User: The target is the LPS export ABC transporter periplasmic protein LptC from Nitrospirota.
Target sequence: MLQIVAVTLFGQQGKELTVTGDEGTLNTETKNFVLANRSEPLVIRTESGYVIYTNHLAWTDQTREIRTEDPVRIVGHGLEVTGRGLLGHLDREEFEVLEDVHVDLAPAP
Starting binder: GLPLDINGSLVLIPYDEPPIKPDKFKVTYKGKTYEGELSEKDNPYIIIDTDDPDIDPIIPYVYEEDGEPYYTILIAKRKKQ

Structure prediction before any mutation:
């Protein structure tokens, strides 16, 4: 039984991404991992200040991408995005929500 | 806030600095540069329409928090048929 796991991914430009989950597998040769939770959402925090919630996350070390097919919710800096599926690239800080996308924007100052 | 429904996928790209400020904007995404103008004063968001068949629209969003501006480029990609 794996205990609660926190993983920090370090970008080439000092960018980082942290993930907290309660179940996971790690392939030590590829450094790929999968994190999931049972009762609480996975929490993914980006260096730019966004927080991403989902239930399952796969990291592919060669491409430096995070991926899930589960529902996601992204919040931060006046923005809330929900949808199904996510593809994120750590070093470019690009995050794509794949389907059923809903966006709520706070008014600009 | 203002809710928006997107017909397709949505790319979010945070920026450290504003893309271009006055009444004209340039946004570069995957090697392509898109230009737009501040369109209407009654629209609380800047919307960049493009002639790219795969993108509709681009929204250079700015939010101020504790005196600091935060920039996020929202790129809506068309749903495939």
């Amino acid at each position: 039984m794996l205990q609660i796991v926190a993983v920090t991914l370090f970008g080439q430009q000092g960018k980082e991404l942290t993930v907290t989950g309660d179940e996971g597998t790690l392939n030590t040769e590829t450094k790929n991992f999968v994190l999931a939770n049972r009762s609480e959402p996975l929490v993914i925090r980006t260096e730019s200040g966004y927080v991403i919630y989902t239930n399952h996350l796969a990291w592919t070390d060669q491409t430096r991408e995070i991926r899930t097919e589960d529902p996601v919710r992204i919040v931060g800096h006046g923005l809330e995005v929900t949808g199904r599926g996510l593809l994120g690239h750590l070093d470019r800080e690009e995050f794509e929500v794949l389907e059923d996308v809903h966006v709520d924007l706070a008014p600009a100052p | 806030g203002l809710p928006l429904d997107i017909n397709g996928s949505l790319v979010l790209i945070p920026y450290d600095e504003p893309p271009i400020k006055p009444d004209k904007f340039k946004v570069t995404y995957k090697g392509k540069t898109y230009e737009g103008e501040l369109s209407e004063k009654d629209n609380p968001y800047i919307i960049i329409d493009t002639d790219d068949p795969d993108i509709d629209p681009i929204i250079p969003y700015v939010y101020e928090e504790d005196g600091e501006p935060y920039y996020t480029i929202l790129i809506a990609k068309r749903k495939k048929q």

Model: All structures and binding outcomes here are computed predictions, not measurements.

User: Should I expect L2P, E65W, L74I and K77R together to boost binding?

Model: No, expect a steep decline, with no reliable binding pose. In the starting binder, L2 pairs backbones with target L105, L74 rests against target L79, and K77 forms a salt bridge with target E96. Proline lacks the amide hydrogen used in strand pairing, so L2P is a suspect, though not isolated. The starting design remains the incumbent.

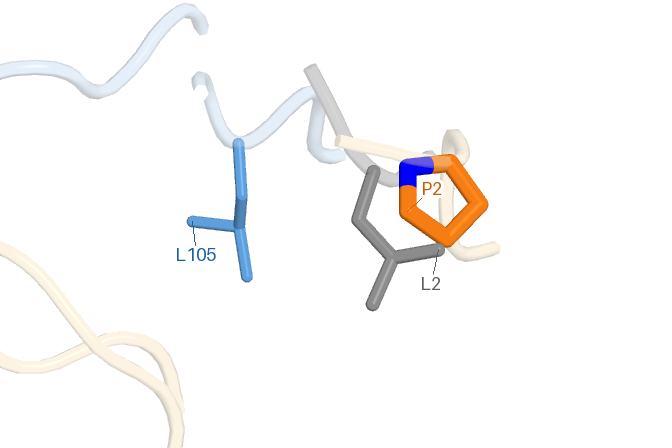
L2P beside target L105, with the old side chain gray, the new one orange and target residues blue. Throughout, dashed lines are the polar contacts of just the one model drawn; the text counts only contacts that most of the models share.

User: What happens to binding with I6T, S9Y, Y70L and L74Y?

Model: It probably deteriorates sharply, again without a dependable pose. All the replaced residues touch the target: I6 at V101, S9 at E96 and L98, Y70 at H77, and L74 at L79. Added polarity at 6 or bulk at 9 and 74 could be responsible.

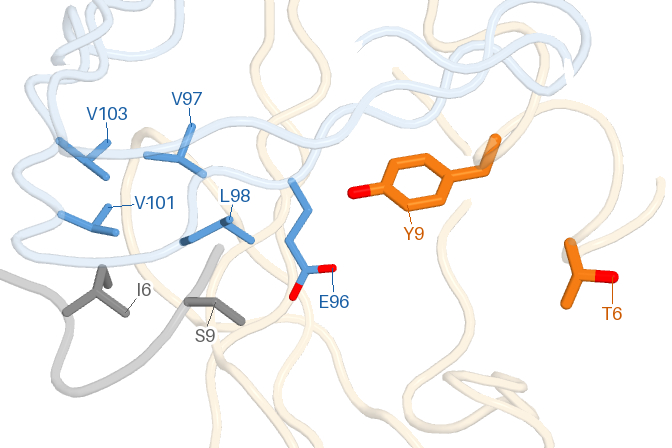
S9Y and I6T laid onto the incumbent's pose, near target E96, L98 and V101.

User: Does L2F do anything to binding?

Model: Not really, it is predicted to be neutral, so the incumbent stays. F2 keeps the pairing with target L105 and adds a backbone hydrogen bond to target D104. The backbone seems to matter most here.

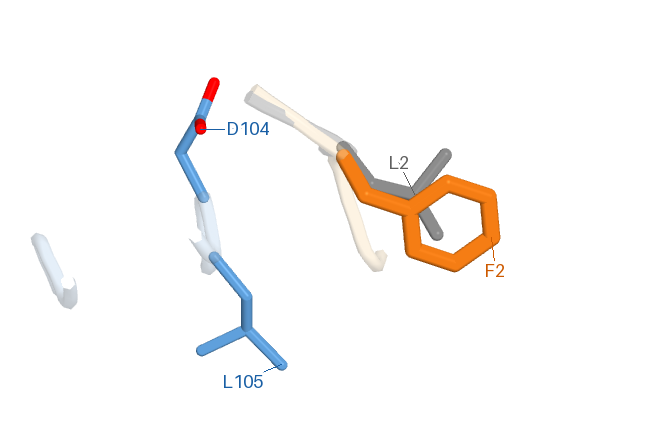
L2F beside target D104 and L105.

User: Is P3D a gain or a loss?

Model: A predicted gain, and it becomes the incumbent. P3, in the first strand, only grazes the target, whereas D3 lies against target H102. Binder L4 gains a backbone hydrogen bond to that histidine, and binder L10 reaches target V103. Removing proline may let the strand settle, outweighing the like charge of target D104 nearby.

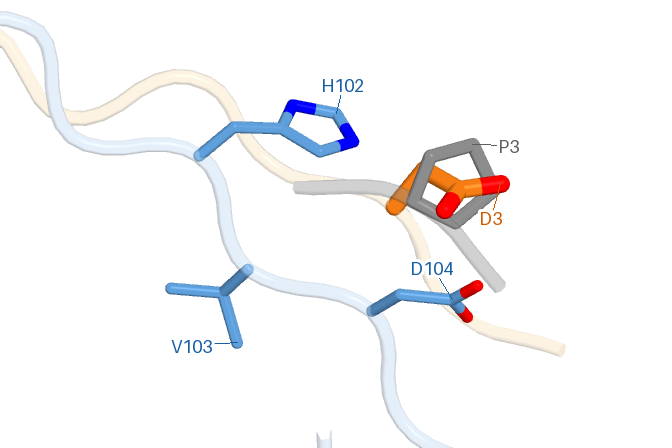
P3D beside target H102, V103 and D104.

User: Should a variant with D5N, P14I, N43E and E65K bind worse than the incumbent?

Model: No, it should bind better, and all four carry forward. P14, in the second strand, sits against target S48, Y50 and E93. I14 trades S48 for F95 and pairs backbones with E93, plausibly because it has the amide hydrogen proline lacks. Binder Y61 also gains a hydrogen bond to target Y50. N5 keeps the bond to target H102, E43 brushes target P107, and K65 touches target H77 without the former hydrogen bond. No single mutation can be credited.

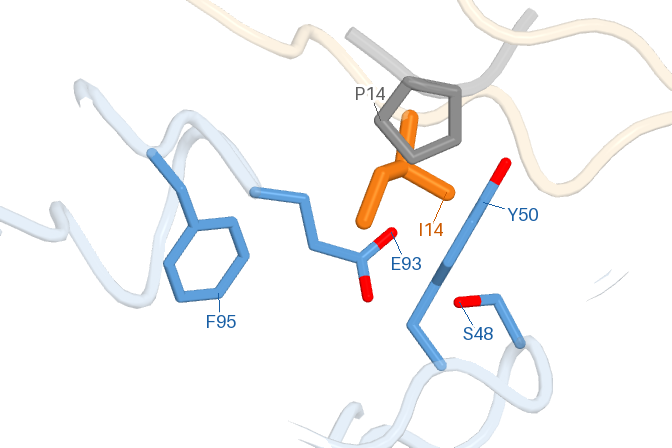
P14I among target S48, Y50, E93 and F95.

User: Should I expect L4I to boost binding?

Model: No, expect no change; the incumbent stays. Both residues bond to target H102 and V103 through the backbone, which the swap preserves.

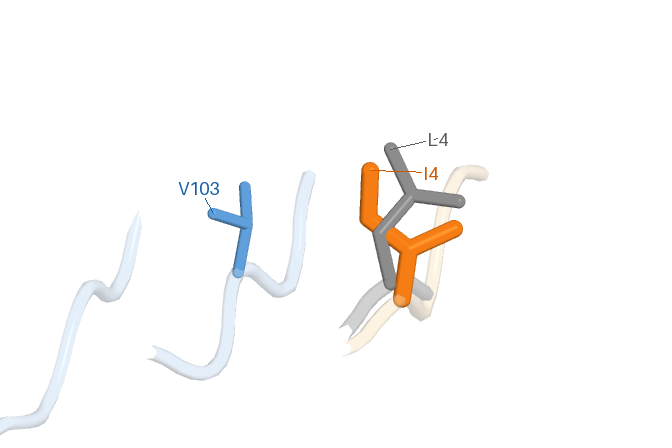
L4I beside target V103.

User: What happens with G1M, L10W and Y63N?

Model: Binding probably deteriorates badly, and no convincing pose emerges. Binder L10 nestles among target V81, V101 and V103, where tryptophan may be too large. Y63N also removes a ring lying against target H77, while G1 has little contact to lose.

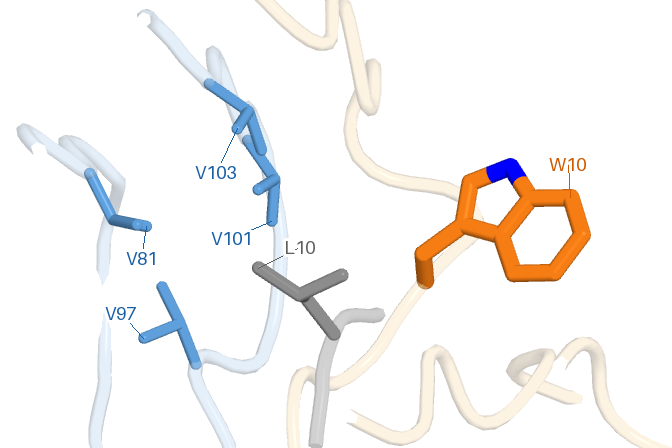
L10W laid onto the incumbent's pose, among target V81, V97, V101 and V103.

User: Do N5D, P57L and I73V do anything to binding?

Model: Yes, they are predicted to strengthen it, making this the incumbent. The restored D5 hydrogen-bonds to target H102 just as N5 does, and positions 57 and 73 have no lasting target contact before or after. The contacts do not explain the gain.

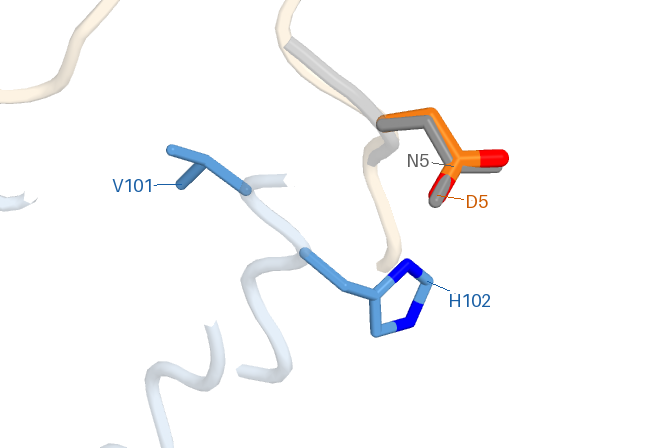
N5D beside target V101 and H102.

User: Is the combination I6T, L38K, E43N and L57K a gain or a loss?

Model: A predicted loss. Only I6, in the loop after the first strand, steadily touches the target. T6 still meets target V101 but loses the backbone pairing with it and the contact with target V103. A smaller, polar side chain likely suits these valines less well, though the other mutations may contribute.

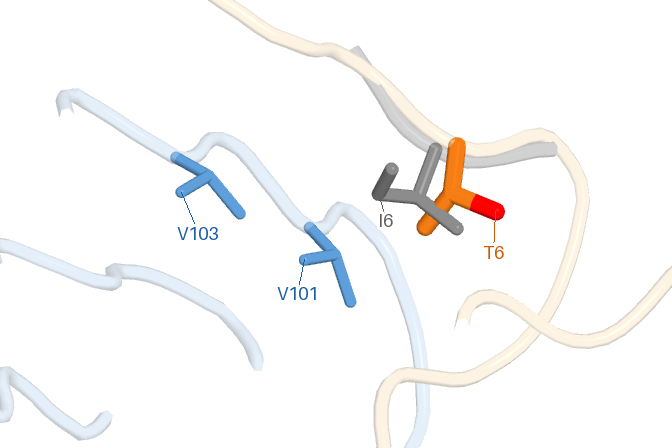
I6T beside target V101 and V103.

User: Should G8I, I14V and L74I together bind worse than the incumbent?

Model: Yes, far worse by prediction. Binder V14 keeps its backbone pairing but no longer reaches target F95, and binder I74 only skims target L79, which leucine packs against. Position 8 stays peripheral. Even conservative swaps may loosen the hydrophobic fit, though their shares are unknown.

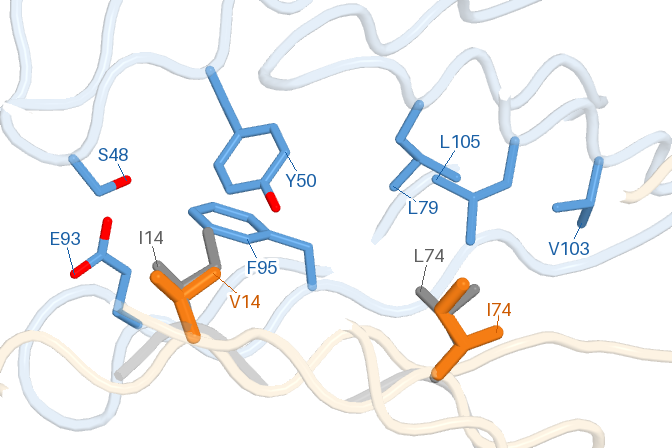
I14V and L74I with target Y50, L79, E93 and F95.

User: Should I expect E68K to boost binding?

Model: No, expect a decline. Neither residue at this binder strand position holds a target contact, but binder K65 loses touch with target H77. The charge reversal may act indirectly.

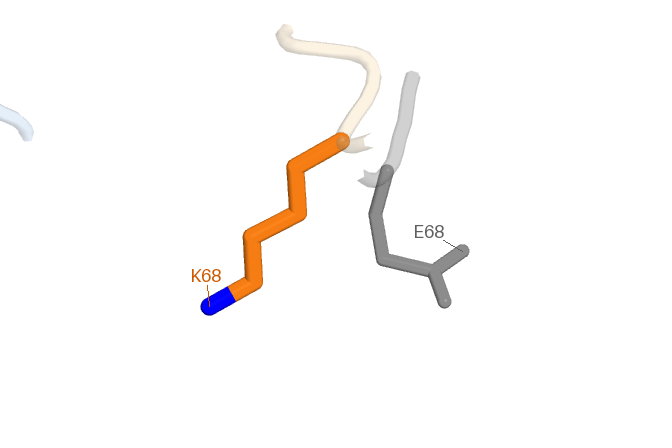
E68K, with no target residue close enough to be drawn.

User: What happens with L4S, G8K and D16Y?

Model: Binding probably deteriorates. S4 keeps its backbone bonds, K8 stays peripheral, and Y16 meets target K15 while removing a like charge near target E93. However, binder L2 stops packing against target L105. Serine may support the first strand less well than leucine or isoleucine, but that is not isolated.

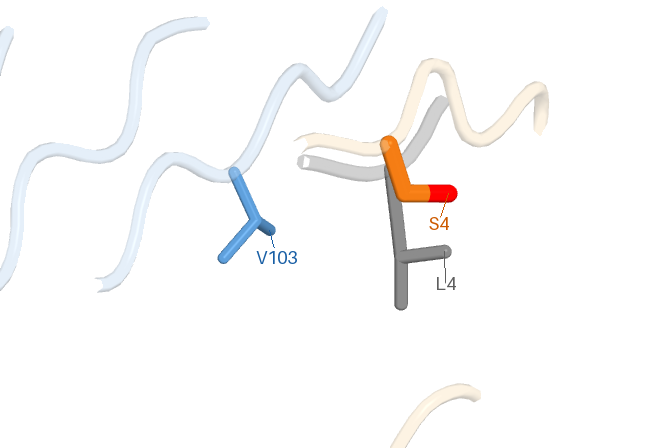
L4S beside target V103.

User: Does G1Y do anything to binding?

Model: Yes, it is predicted to weaken it. The terminal glycine only brushes the target, whereas tyrosine rests on target A106. Meanwhile binder I14 loses packing against target E93, and binder K65 moves from target H77 to the backbone of E47. The new contact apparently costs fit elsewhere.

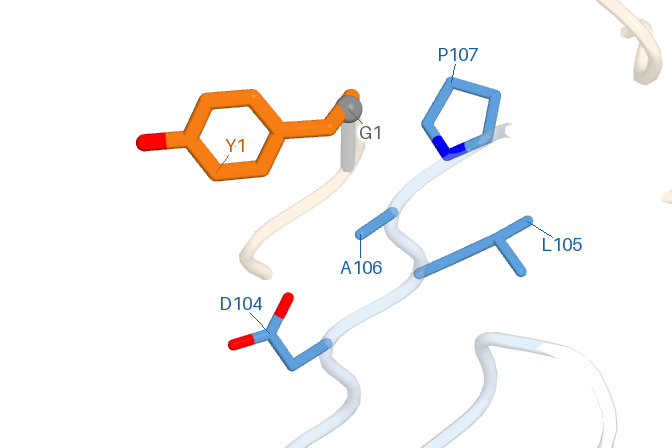
G1Y near target L105, A106 and P107.

User: Is the set I6K, L10M, I13K and K65S a gain or a loss?

Model: A large predicted loss. K13 gains a salt bridge with target E94, but K6 abandons target V101 and V103, M10 keeps only V101 of the three valines, and S65 leaves target H77. The pose shifts, with binder L2 pairing with target V103 instead of L105. The hydrophobic side chains may be what holds the strands in register.

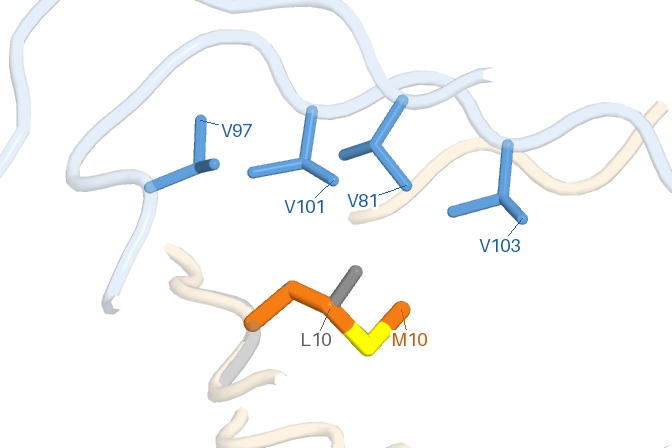
L10M among target V81, V97, V101 and V103.

User: Should D5G, L10I, P44F and Y63S together bind worse than the incumbent?

Model: Yes, they should bind much worse. G5 loses the hydrogen bond to target H102, and I10 loses target V81 and V103. S63 still touches target H77, while F44 makes only glancing contact. Leucine's shape seems to suit position 10, although every replacement comes with other mutations.

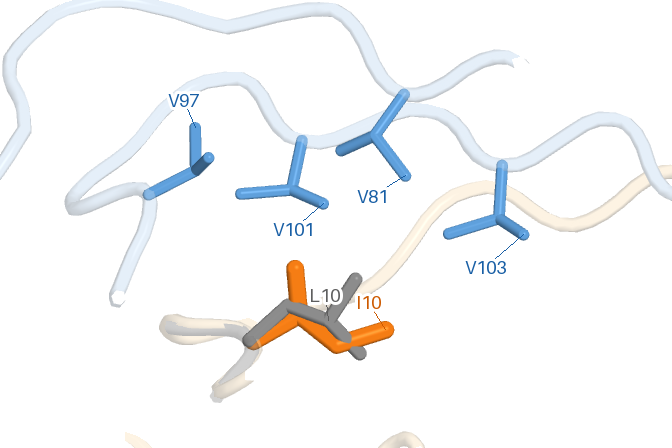
L10I among target V81, V97, V101 and V103.

User: Should I expect D3T, Y29F, Y63H and K65A to boost binding?

Model: No, expect a severe decline. T3 loses aspartate's hydrogen bond to target H102, H63 and A65 both leave target H77, and F29 has no stable contact. Binder I6 and L10 also slip off target V103. Weakening both histidine sites together may explain it.

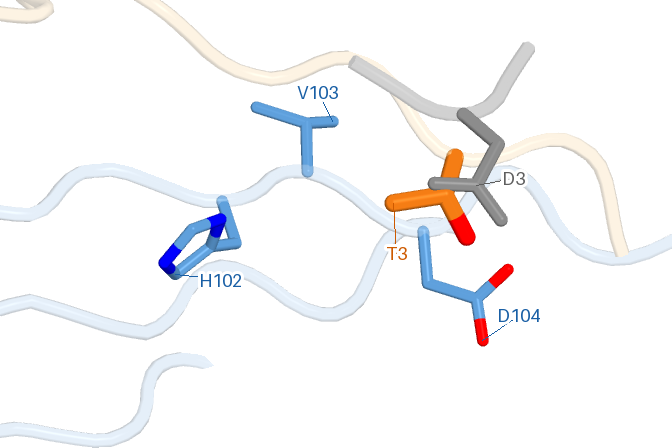
D3T beside target H102, V103 and D104.

User: What happens with I14P, E43N and K65E?

Model: Binding probably deteriorates with these returns to starting residues. E65 regains its hydrogen bond to target H77, and N43 stays clear of the target. P14 loses the pairing with target E93 and the packing on Y50 and F95, and binder Y61 loses its bond to target Y50. This supports isoleucine at 14 without isolating it.

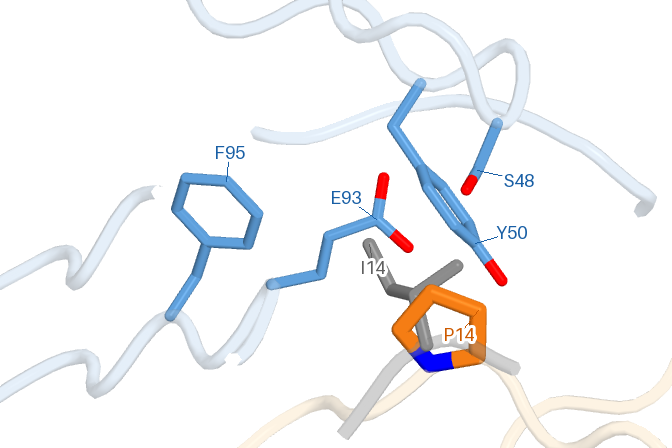
I14P among target S48, Y50, E93 and F95.

User: Does L12Y do anything to binding?

Model: Yes, the prediction is that it weakens it. Y12, in the second strand, keeps leucine's contact with target I74 and its pairing with target F95, and adds packing on F95. The contacts do not explain the loss; a larger ring with a hydroxyl may fit this hydrophobic spot poorly.

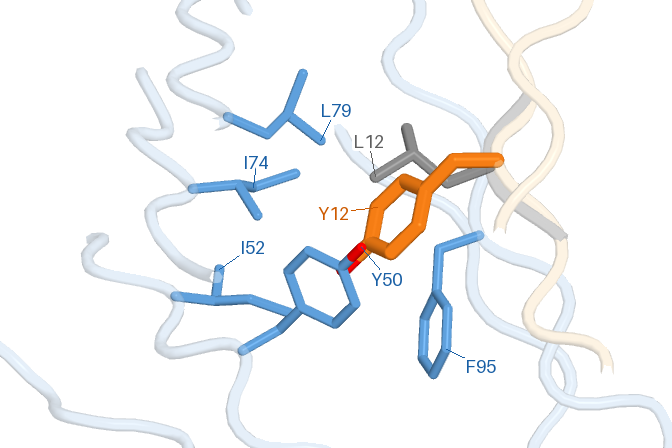
L12Y among target Y50, I52, I74, L79 and F95.

User: Is Y61A a gain or a loss?

Model: A predicted loss. Binder Y61 hydrogen-bonds to target Y50 and lies against target L79 and L105, while alanine reaches none of them. Tyrosine likely suits this site by offering both a hydroxyl and a broad ring.

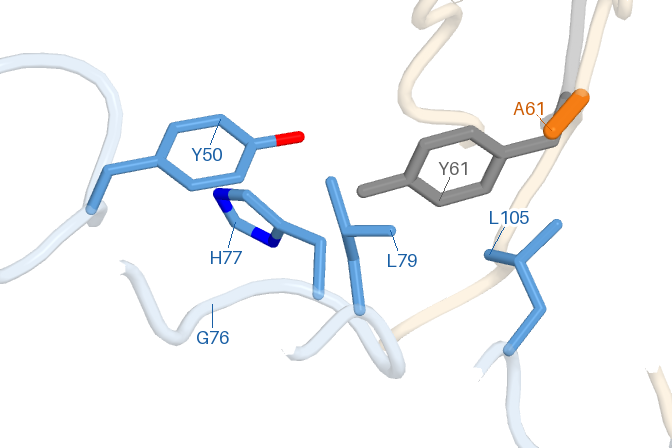
Y61A near target Y50, L79 and L105.

User: Which design is best overall?

Model: The incumbent from the N5D, P57L and I73V trial, with a confidently modelled interface and far better predicted binding than the start. Its net mutations are P3D, P14I, N43E, P57L, E65K and I73V.
Final binder: GLDLDINGSLVLIIYDEPPIKPDKFKVTYKGKTYEGELSEKDEPYIIIDTDDPDIDLIIPYVYEKDGEPYYTVLIAKRKKQ

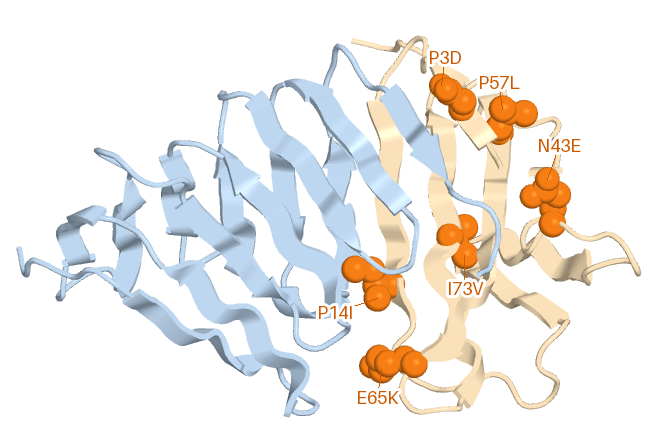
The final complex, with the target pale blue, the binder pale orange and side chains that differ from the start as orange spheres.

User: What does this target want from a binder?

Model: The predictions favor backbone pairing along two target stretches: binder positions 2, 4 and 6 with V101 to L105, and 10, 12 and 14 with E93 to V97. They favor well-fitted aliphatic side chains, namely binder I6 and L10 on the target's valines, L12 on target I74, I14 on target Y50 and F95, and L74 on target L79. Position 2 tolerates phenylalanine, and 4 tolerates isoleucine.

Around that core, the favored design places aspartates at 3 and 5 by target H102, Y61 by target Y50, Y63 and K65 against target H77, and S9 and K77 by target E96.

The predictions disfavor proline at 3, tyrosine at 1 or 12, alanine at 61 and lysine at 68. On evidence from combined mutations, they also argue against proline at 2 or 14, polar residues at 6, and replacing L10 or L74.